# Redesigning a minibinder against ribonuclease H

The target is ribonuclease H from a Deltaproteobacteria bacterium.

Target sequence: MKPMDEERGEDVITVYTDGASSGNPGPAGLGVVLLYRAHRKEISRALGVATNNVAELTAVKVALETIRNRKLPVRIHTDSTYVIGVLGGGWKAKENLDLIAEIRSLIADFASVEFVKVPAHAGVTENERADELARLGAAQSAA

Starting binder sequence: SVVDPLIFIYAIVLVAMRGGSEEEVAREAARDMREFLGEEFTDRELRRFNRVFRRIYRGSAGRDLREVKRELRRALRREYRRIERERQ

A model of the two together, with the target as the first chain:
Amino acid sequence: MKPMDEERGEDVITVYTDGASSGNPGPAGLGVVLLYRAHRKEISRALGVATNNVAELTAVKVALETIRNRKLPVRIHTDSTYVIGVLGGGWKAKENLDLIAEIRSLIADFASVEFVKVPAHAGVTENERADELARLGAAQSAA
Amino acid sequence: SVVDPLIFIYAIVLVAMRGGSEEEVAREAARDMREFLGEEFTDRELRRFNRVFRRIYRGSAGRDLREVKRELRRALRREYRRIERERQ
Repeated sequence: MKPMDEERGEDVITVYTDGASSGNPGPAGLGVVLLYRAHRKEISRALGVATNNVAELTAVKVALETIRNRKLPVRIHTDSTYVIGVLGGGWKAKENLDLIAEIRSLIADFASVEFVKVPAHAGVTENERADELARLGAAQSAA
Repeated sequence: SVVDPLIFIYAIVLVAMRGGSEEEVAREAARDMREFLGEEFTDRELRRFNRVFRRIYRGSAGRDLREVKRELRRALRREYRRIERERQ
């Protein structure tokens, strides 16, 4: 039987998000991997034409919209320092203001949302899967 | 003020890549610094911040993370003040 502390440490919704665009702006998509206990959900979505930063932000929005139990802590992994800065780091945004405000309002409904940097090209399996899902979405936007 | 984003970038990389090789960690930090603060600082100034980060990172193994983050913050603020004085 696992100790209670380990079960609490494992009772986190783990999220990997990524955005892709075939130009800046260009055909774009998003990818999300949601993990909670034994559950896994993957999302790939075409975004039409968007910048890479819009795709990255929208991936976070979609992940948060998908989560039903907002009392659980959520840990969002991204390789986008932009996302972490504007959503988690208090950076003053100059662009994408309406989208950022919408996501911040959504975050406020959650008990806890933390952003975690995944270094670019570091071989993290779930981040690579989110990237693959985003590229699939971008390919659909190009079609 | 750009000093808060500067500290934020280095602290995030330190936390995310703790235990990694100095070269890999410094390369990630330098990439982010150039992308987000490359219009705020010259390449020479960015290299000065990167040297501060590398020094702190080399001495950080096995130390309490909160202490290392505080030391990093102080060192980066000190270097930023030096650069500002030189710009006068």

Every structure and every change in binding described here is a prediction, not a measurement.

## Step 1: F8->L and V13->R

In this binder, F8->L together with V13->R reduces predicted binding. Both positions lie in the first helix, where F8 rests against the target's I84, G85, G89 and W91, while V13 only grazes its K117. The variant cannot be placed reliably on the target. Losing the broad aromatic ring is a plausible cause, but the new arginine could also contribute. The starting design remains the parent sequence.

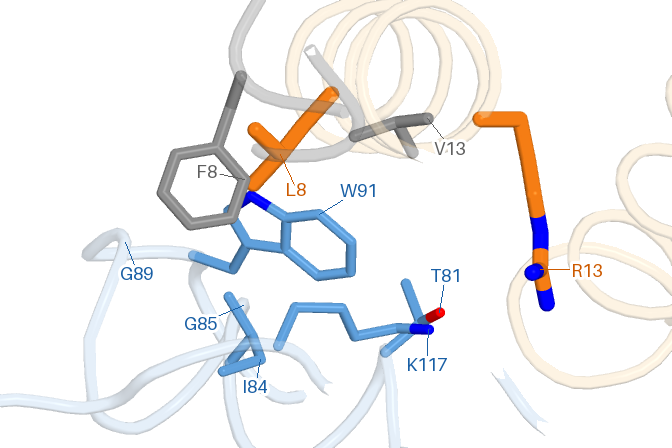
F8->L and V13->R, with old side chains gray, new ones orange, and target residues T81, I84, G85, G89, W91 and K117 blue. Here and below, any dashes link polar atoms that lie close in one sampled model; the discussion ignores those that don't recur across predictions.

## Step 2: I12->L and G20->R

The model suggests that I12->L with G20->R leaves affinity for the target higher than before. In the first helix, I12 lies against the target's K117; leucine, which branches farther from the backbone, keeps that contact and also reaches I84. The binder's loop residue G20 has no lasting contact, whereas arginine donates a hydrogen bond to the backbone of target A122. Either gain could explain the result, and both replacements enter the parent sequence.

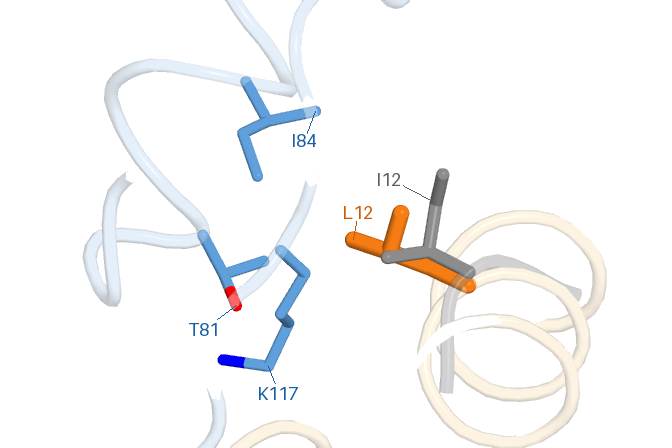
I12->L beside target residues T81, I84 and K117.

## Step 3: F8->Y and A16->L

Following F8->Y and A16->L, predicted binding to the target is greatly reduced. No dependable complex emerges, so only the old contacts offer clues. Tyrosine adds a hydroxyl to a ring seated against the target's I84, G85, G89 and W91, and leucine enlarges a first-helix alanine already touching the target's K117. Either might crowd the interface, and neither is kept.

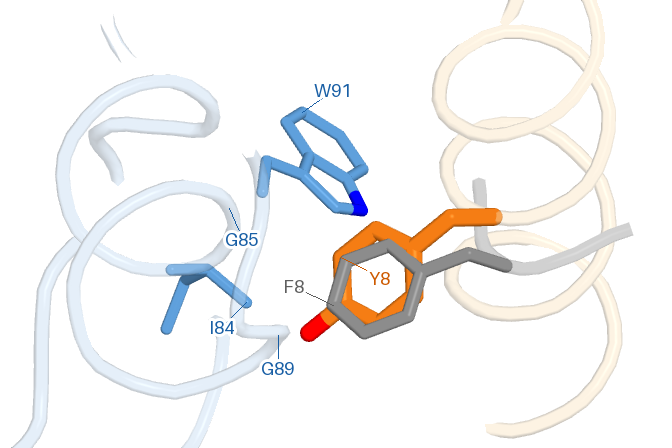
F8->Y with target residues I84, G85, G89 and W91.

## Step 4: E28->K

The modelled interaction made by the E28->K variant loses much of its strength against the parent sequence. E28, in the binder's second helix, touches the target's K117 and P119 and forms a salt bridge with that lysine. The variant has no trustworthy binding arrangement, probably because reversing the charge turns attraction into repulsion. The glutamate stays.

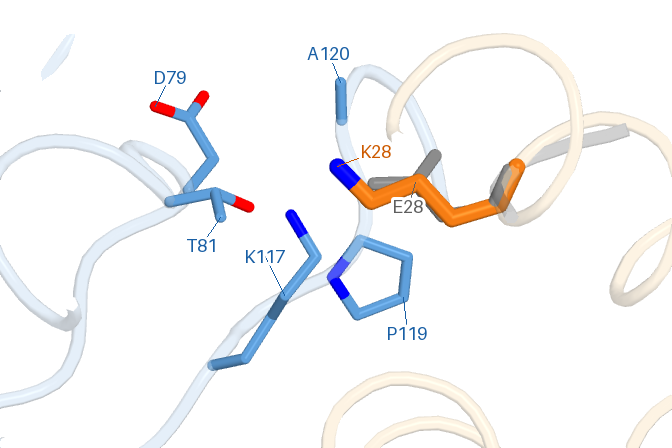
E28->K laid onto the parent's pose, near target residues D79, K117, P119 and A120.

## Step 5: E28->Q and R31->A

Introducing E28->Q and R31->A into the binder decreases its computed affinity for the target. Glutamine resembles glutamate in shape but is neutral, so it loses the salt bridge and merely brushes the target's K117 and A120. Alanine at second-helix position 31 removes a positive charge near K117 and makes no stable contact.

Elsewhere, binder R20 loses its hydrogen bond to target A122, and binder D32 its packing against target T81. Any relief from repulsion seems too small to offset these losses, and the pair is dropped.

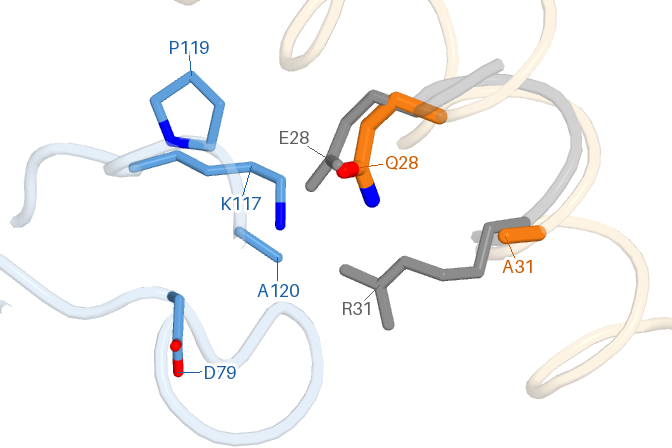
E28->Q and R31->A with target residues D79, K117, P119 and A120.

## Step 6: F8->D and R20->D

In this binder, F8->D combined with R20->D is predicted to reduce binding. D8 touches and hydrogen-bonds to the target's W91, but gives up the ring's contacts with I84, G85 and G89. D20 cannot donate arginine's hydrogen bond to target A122, and binder F36 also slips off target T81. The new polar contact apparently does not repay what is lost, so the parent sequence stands.

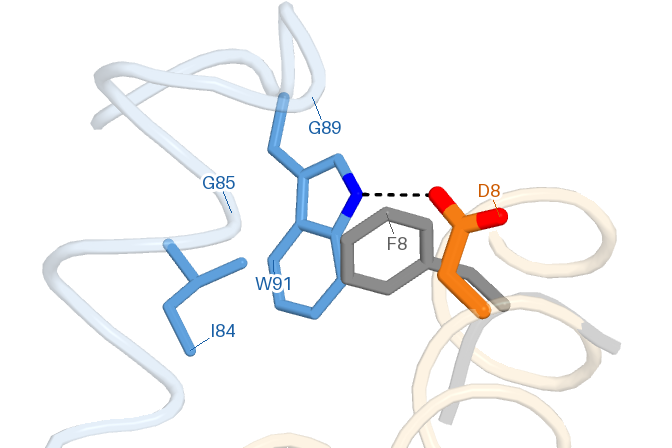
F8->D beside target residues I84, G85, G89 and W91.

## Step 7: E28->T

The model suggests that E28->T leaves affinity for the target lower than before. Short, uncharged threonine keeps neither the salt bridge to target K117 nor the packing against K117 and P119. The bond from binder R20 to target A122 disappears too. This single replacement suggests that losing the glutamate is costly even without a charge reversal. It is not carried forward.

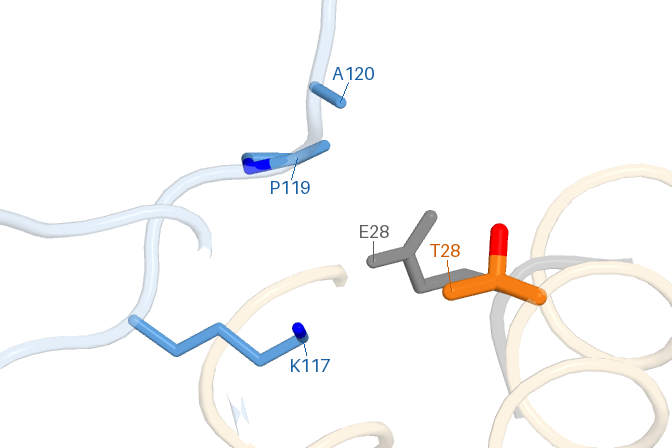
E28->T with target residues K117, P119 and A120.

## Step 8: I9->L and A16->Y

Following I9->L and A16->Y, computed binding falls sharply. In the parent sequence, first-helix I9 leans on the target's W91 and A16 on its K117, but the variant's position on the target is uncertain. Tyrosine may be too bulky for alanine's place, or leucine may fit the tryptophan less well. Both are discarded.

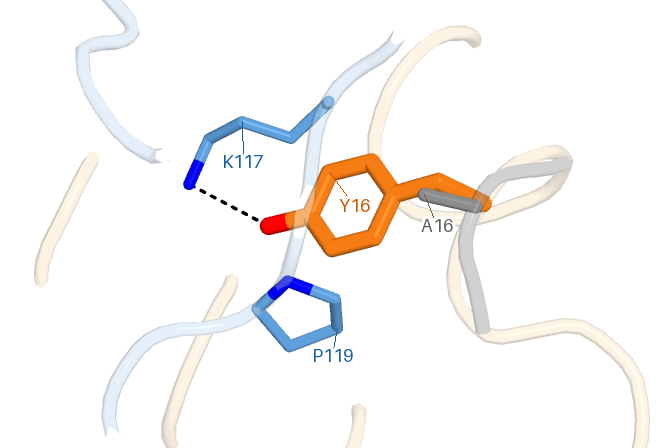
A16->Y next to target residues K117 and P119.

## Step 9: F8->N and D32->T

The interaction made by the variant carrying F8->N and D32->T is predicted to be far weaker than that of the parent sequence. Second-helix D32 touches and hydrogen-bonds to the target's T81 and forms a salt bridge with its K117. Threonine lacks the charge for that bridge, while asparagine at position 8 lacks phenylalanine's nonpolar face. With no reliable complex to inspect, both remain possible causes. Neither replacement is retained.

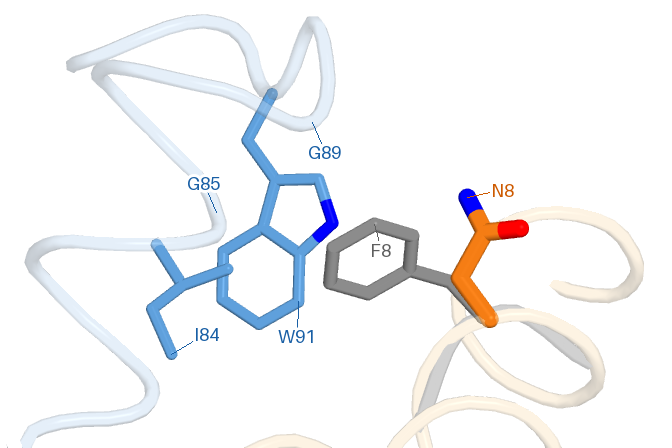
F8->N laid onto the parent's pose, with target residues I84, G85, G89 and W91.

## Step 10: F8->K and D32->F

Introducing F8->K and D32->F into the binder greatly decreases its expected affinity. The model finds no convincing way to seat this variant. Lysine brings a charge to the largely nonpolar patch around target I84 and W91, and phenylalanine removes an acidic partner of target K117. Each side chain seems mismatched to its surroundings, and the parent sequence is unchanged.

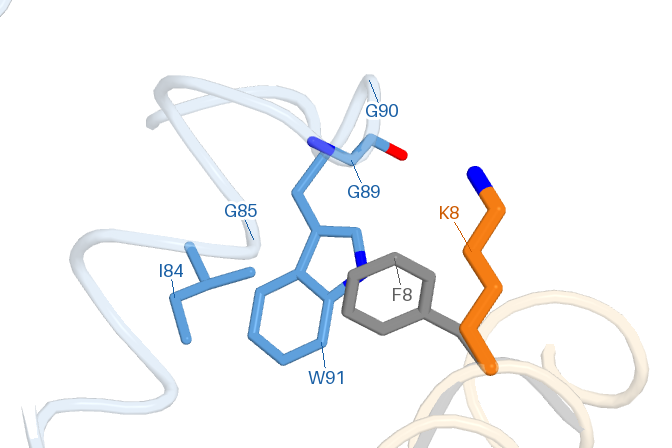
F8->K laid onto the parent's pose, near target residues I84, G85, G89, G90 and W91.

## Step 11: F36->Y

In this binder, F36->Y does not appreciably alter predicted binding. F36, in the second helix, sits against the target's T81, Y82 and W91. Tyrosine keeps T81 and Y82 but loses W91, while binder L12 gains contact with T81. These small shifts may cancel out. With no clear advantage to the change, the parent sequence keeps F36.

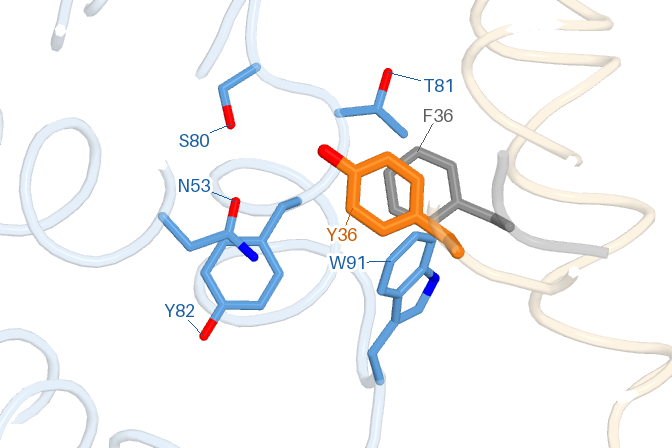
F36->Y among target residues N53, S80, T81, Y82 and W91.

## Step 12: R31->K

The model suggests that R31->K leaves affinity about where it was. R31 holds a positive charge close to the target's K117; lysine, also positive, makes no persistent contact. Binder E28 meanwhile stops touching target P119. The choice between these basic side chains appears to matter little, and R31 stays.

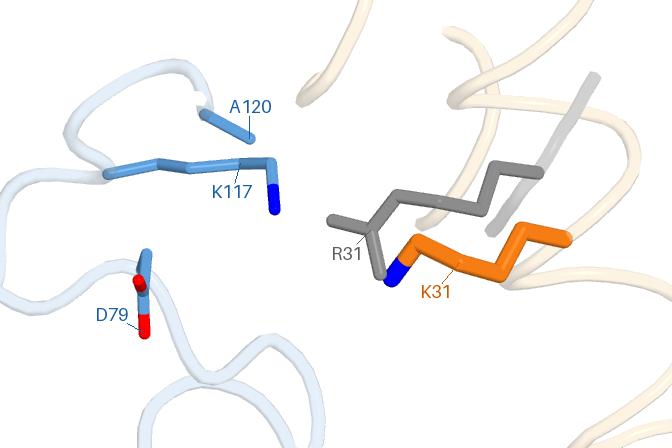
R31->K with target residues D79, K117 and A120.

## Step 13: P5->I and V15->E

Following P5->I and V15->E, both in the first helix, predicted binding is enhanced. P5 only skims the target's W91, whereas isoleucine settles against it, offering a larger nonpolar surface to the indole ring. Position 15 has no sustained target contact as either valine or glutamate. The new packing is the more visible explanation, although an indirect effect of E15 cannot be excluded. Both replacements join the parent sequence.

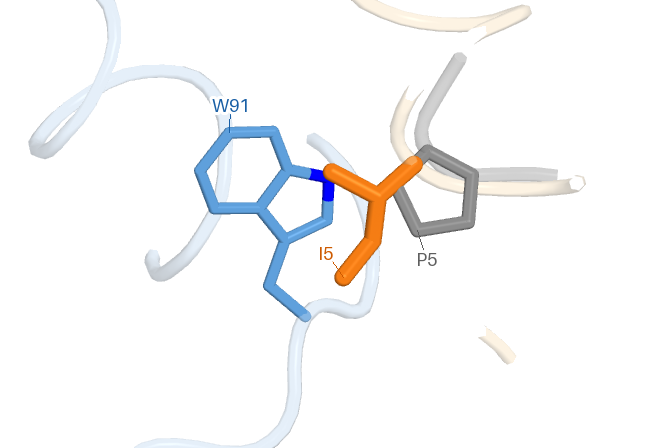
P5->I beside target residue W91.

## Step 14: E28->N and F36->Y

With E28->N and F36->Y, the modelled interaction loses strength against the parent sequence. N28 gives up the salt bridge to target K117 and makes only glancing contact with P119 and A120. Y36 retains the target's T81, Y82 and W91 and adds a hydrogen bond to the Y82 backbone, but binder D32 loses its packing against T81. Since F36->Y alone makes little difference in step 11, the missing glutamate is the likelier cause. The pair is set aside.

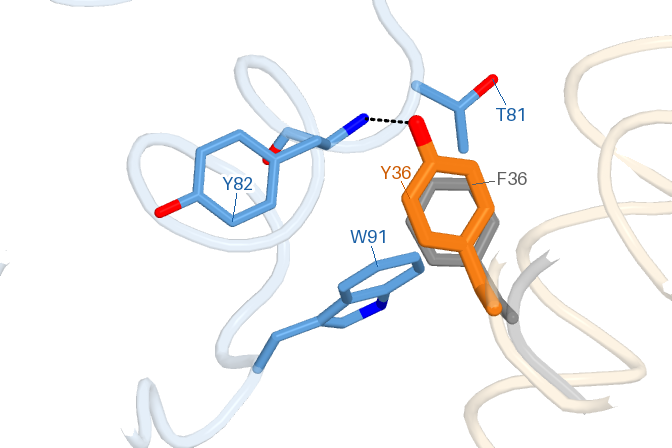
F36->Y with target residues T81, Y82 and W91.

## Step 15: A16->Y and F36->M

Introducing A16->Y and F36->M into the binder steeply decreases its predicted affinity. Y16 reaches the target's V116 as well as K117, and binder E28 gains a hydrogen bond to the backbone of target A120. M36 keeps the target's Y82 and W91, but neither it nor binder D32 now rests against T81.

These contacts do not readily explain so large a drop. A16->Y also appears in step 8, which casts suspicion on it without isolating it. Neither replacement is adopted.

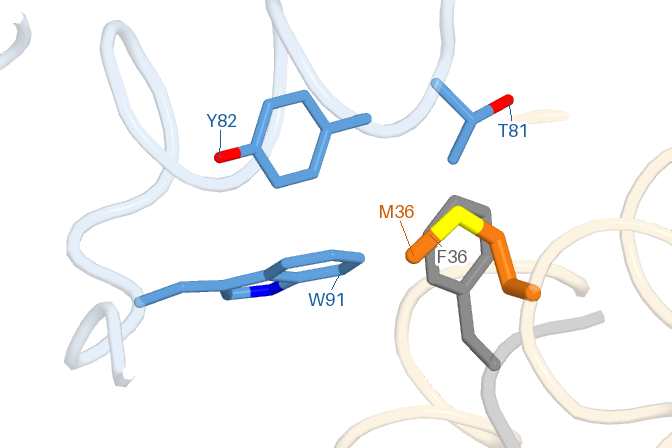
F36->M beside target residues T81, Y82 and W91.

## Step 16: F36->D

In this binder, F36->D strongly boosts predicted binding. Aspartate gives up the ring's packing against the target's T81 and Y82, stays in touch with W91, and forms a hydrogen bond to T81. Binder D32 loses its own hydrogen bond to that threonine, while binder L12 gains contact with it and binder E28 bonds to the backbone of target A120.

A short carboxylate is a good acceptor for a threonine hydroxyl, and its small size may let the neighboring binder residues settle more favorably. D36 becomes part of the parent sequence.

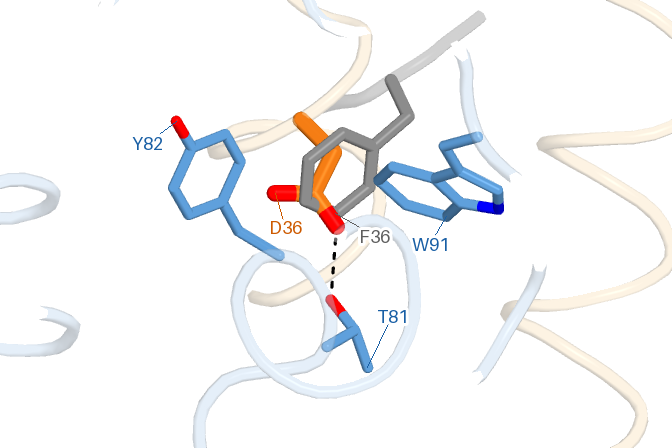
F36->D with target residues T81, Y82 and W91.

## Step 17: L12->F and D36->E

The model suggests that L12->F with D36->E leaves affinity far lower than before. L12 nestles among the target's T81, I84 and K117, and D36 bonds to T81 and touches W91; the variant has no well-defined placement. Phenylalanine may overfill the leucine's space, or glutamate's extra carbon may carry its carboxylate past the threonine. The parent sequence retains L12 and D36.

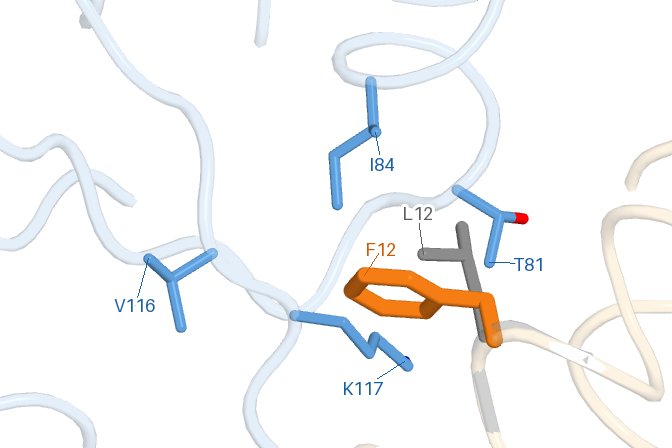
L12->F laid onto the parent's pose, with target residues T81, I84, V116 and K117.

## Step 18: D36->W

Following D36->W, computed binding to the target is reduced. Tryptophan spreads across the target's T81, Y82, G85 and W91 but loses the hydrogen bond to T81. The rest of the interface shifts: binder D4 meets target W91, binder F8 trades target G89 for T81, binder R31 bonds to the backbone of target D79, and binder I9 leaves W91. The added contacts seem to be worth less than the arrangement they displace, so D36 stays.

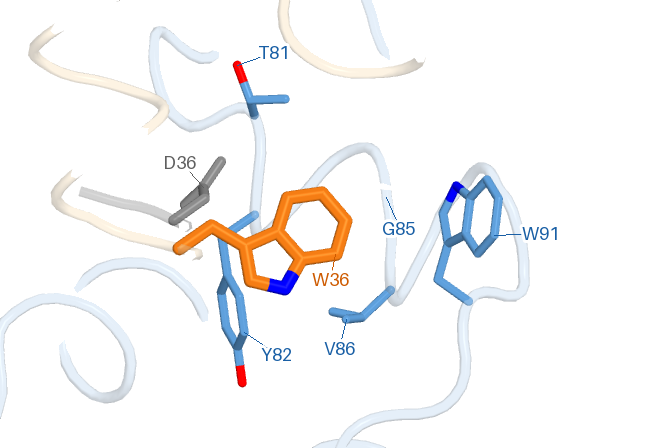
D36->W among target residues T81, Y82, G85, V86 and W91.

## Step 19: A16->I and E28->R

The variant with A16->I and E28->R is expected to interact far more weakly than the parent sequence. It cannot be positioned on the target with any certainty. Arginine reverses the charge of a residue that forms a salt bridge with target K117, touches P119 and bonds to the A120 backbone, echoing step 4. Isoleucine at position 16 may also crowd K117. Neither replacement is kept.

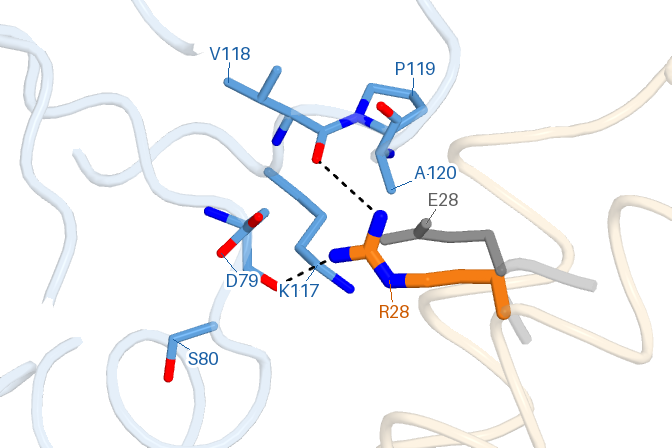
E28->R laid onto the parent's pose, near target residues D79, K117, V118, P119 and A120.

## The final design

The best design carries P5->I, I12->L, V15->E, G20->R and F36->D. Its predicted binding is far better than that of the starting design, and its interface is modelled with confidence.

Final binder sequence: SVVDILIFIYALVLEAMRGRSEEEVAREAARDMREDLGEEFTDRELRRFNRVFRRIYRGSAGRDLREVKRELRRALRREYRRIERERQ

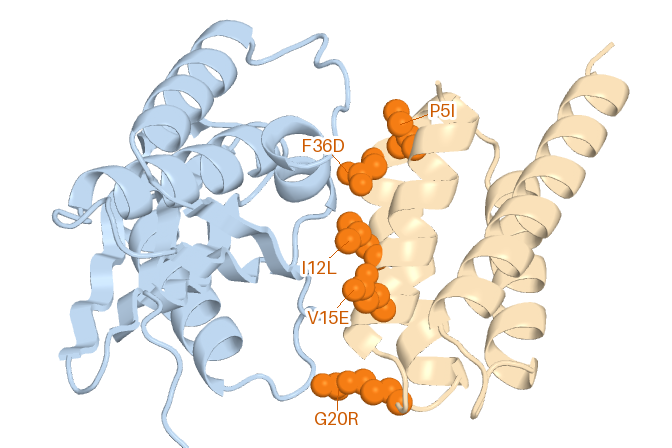
The whole final complex, with the target pale blue, the binder pale orange, and side chains that differ from the start as orange spheres.

## What this target wants from a binder

The predictions favor nonpolar side chains along the binder's first helix. I5, F8 and I9 gather around the target's W91, F8 also covers I84, G85 and G89, and L12 spans the target's T81, I84 and K117. Every variant lacking F8 fares worse, though each carries a second replacement.

Around the target's K117, the predictions favor negative charge, supplied by salt bridges from binder E28 and D32. The evidence is clearest at position 28, where variants with neutral residues lose predicted affinity and those with basic residues lose much more. The small binder residue A16 also adjoins this lysine, and larger side chains there, always tried alongside another change, accompany large losses.

At binder position 36, the favored residue is aspartate, which hydrogen-bonds to target T81 and outperforms phenylalanine and tryptophan despite their broader packing. In the binder's loop, R20 reaches the backbone of target A122, although its benefit is never isolated.

On these predictions, avoid removing or reversing the charge at binder position 28, and be wary of replacing F8 or D32 or adding bulk at positions 12, 16 and 36.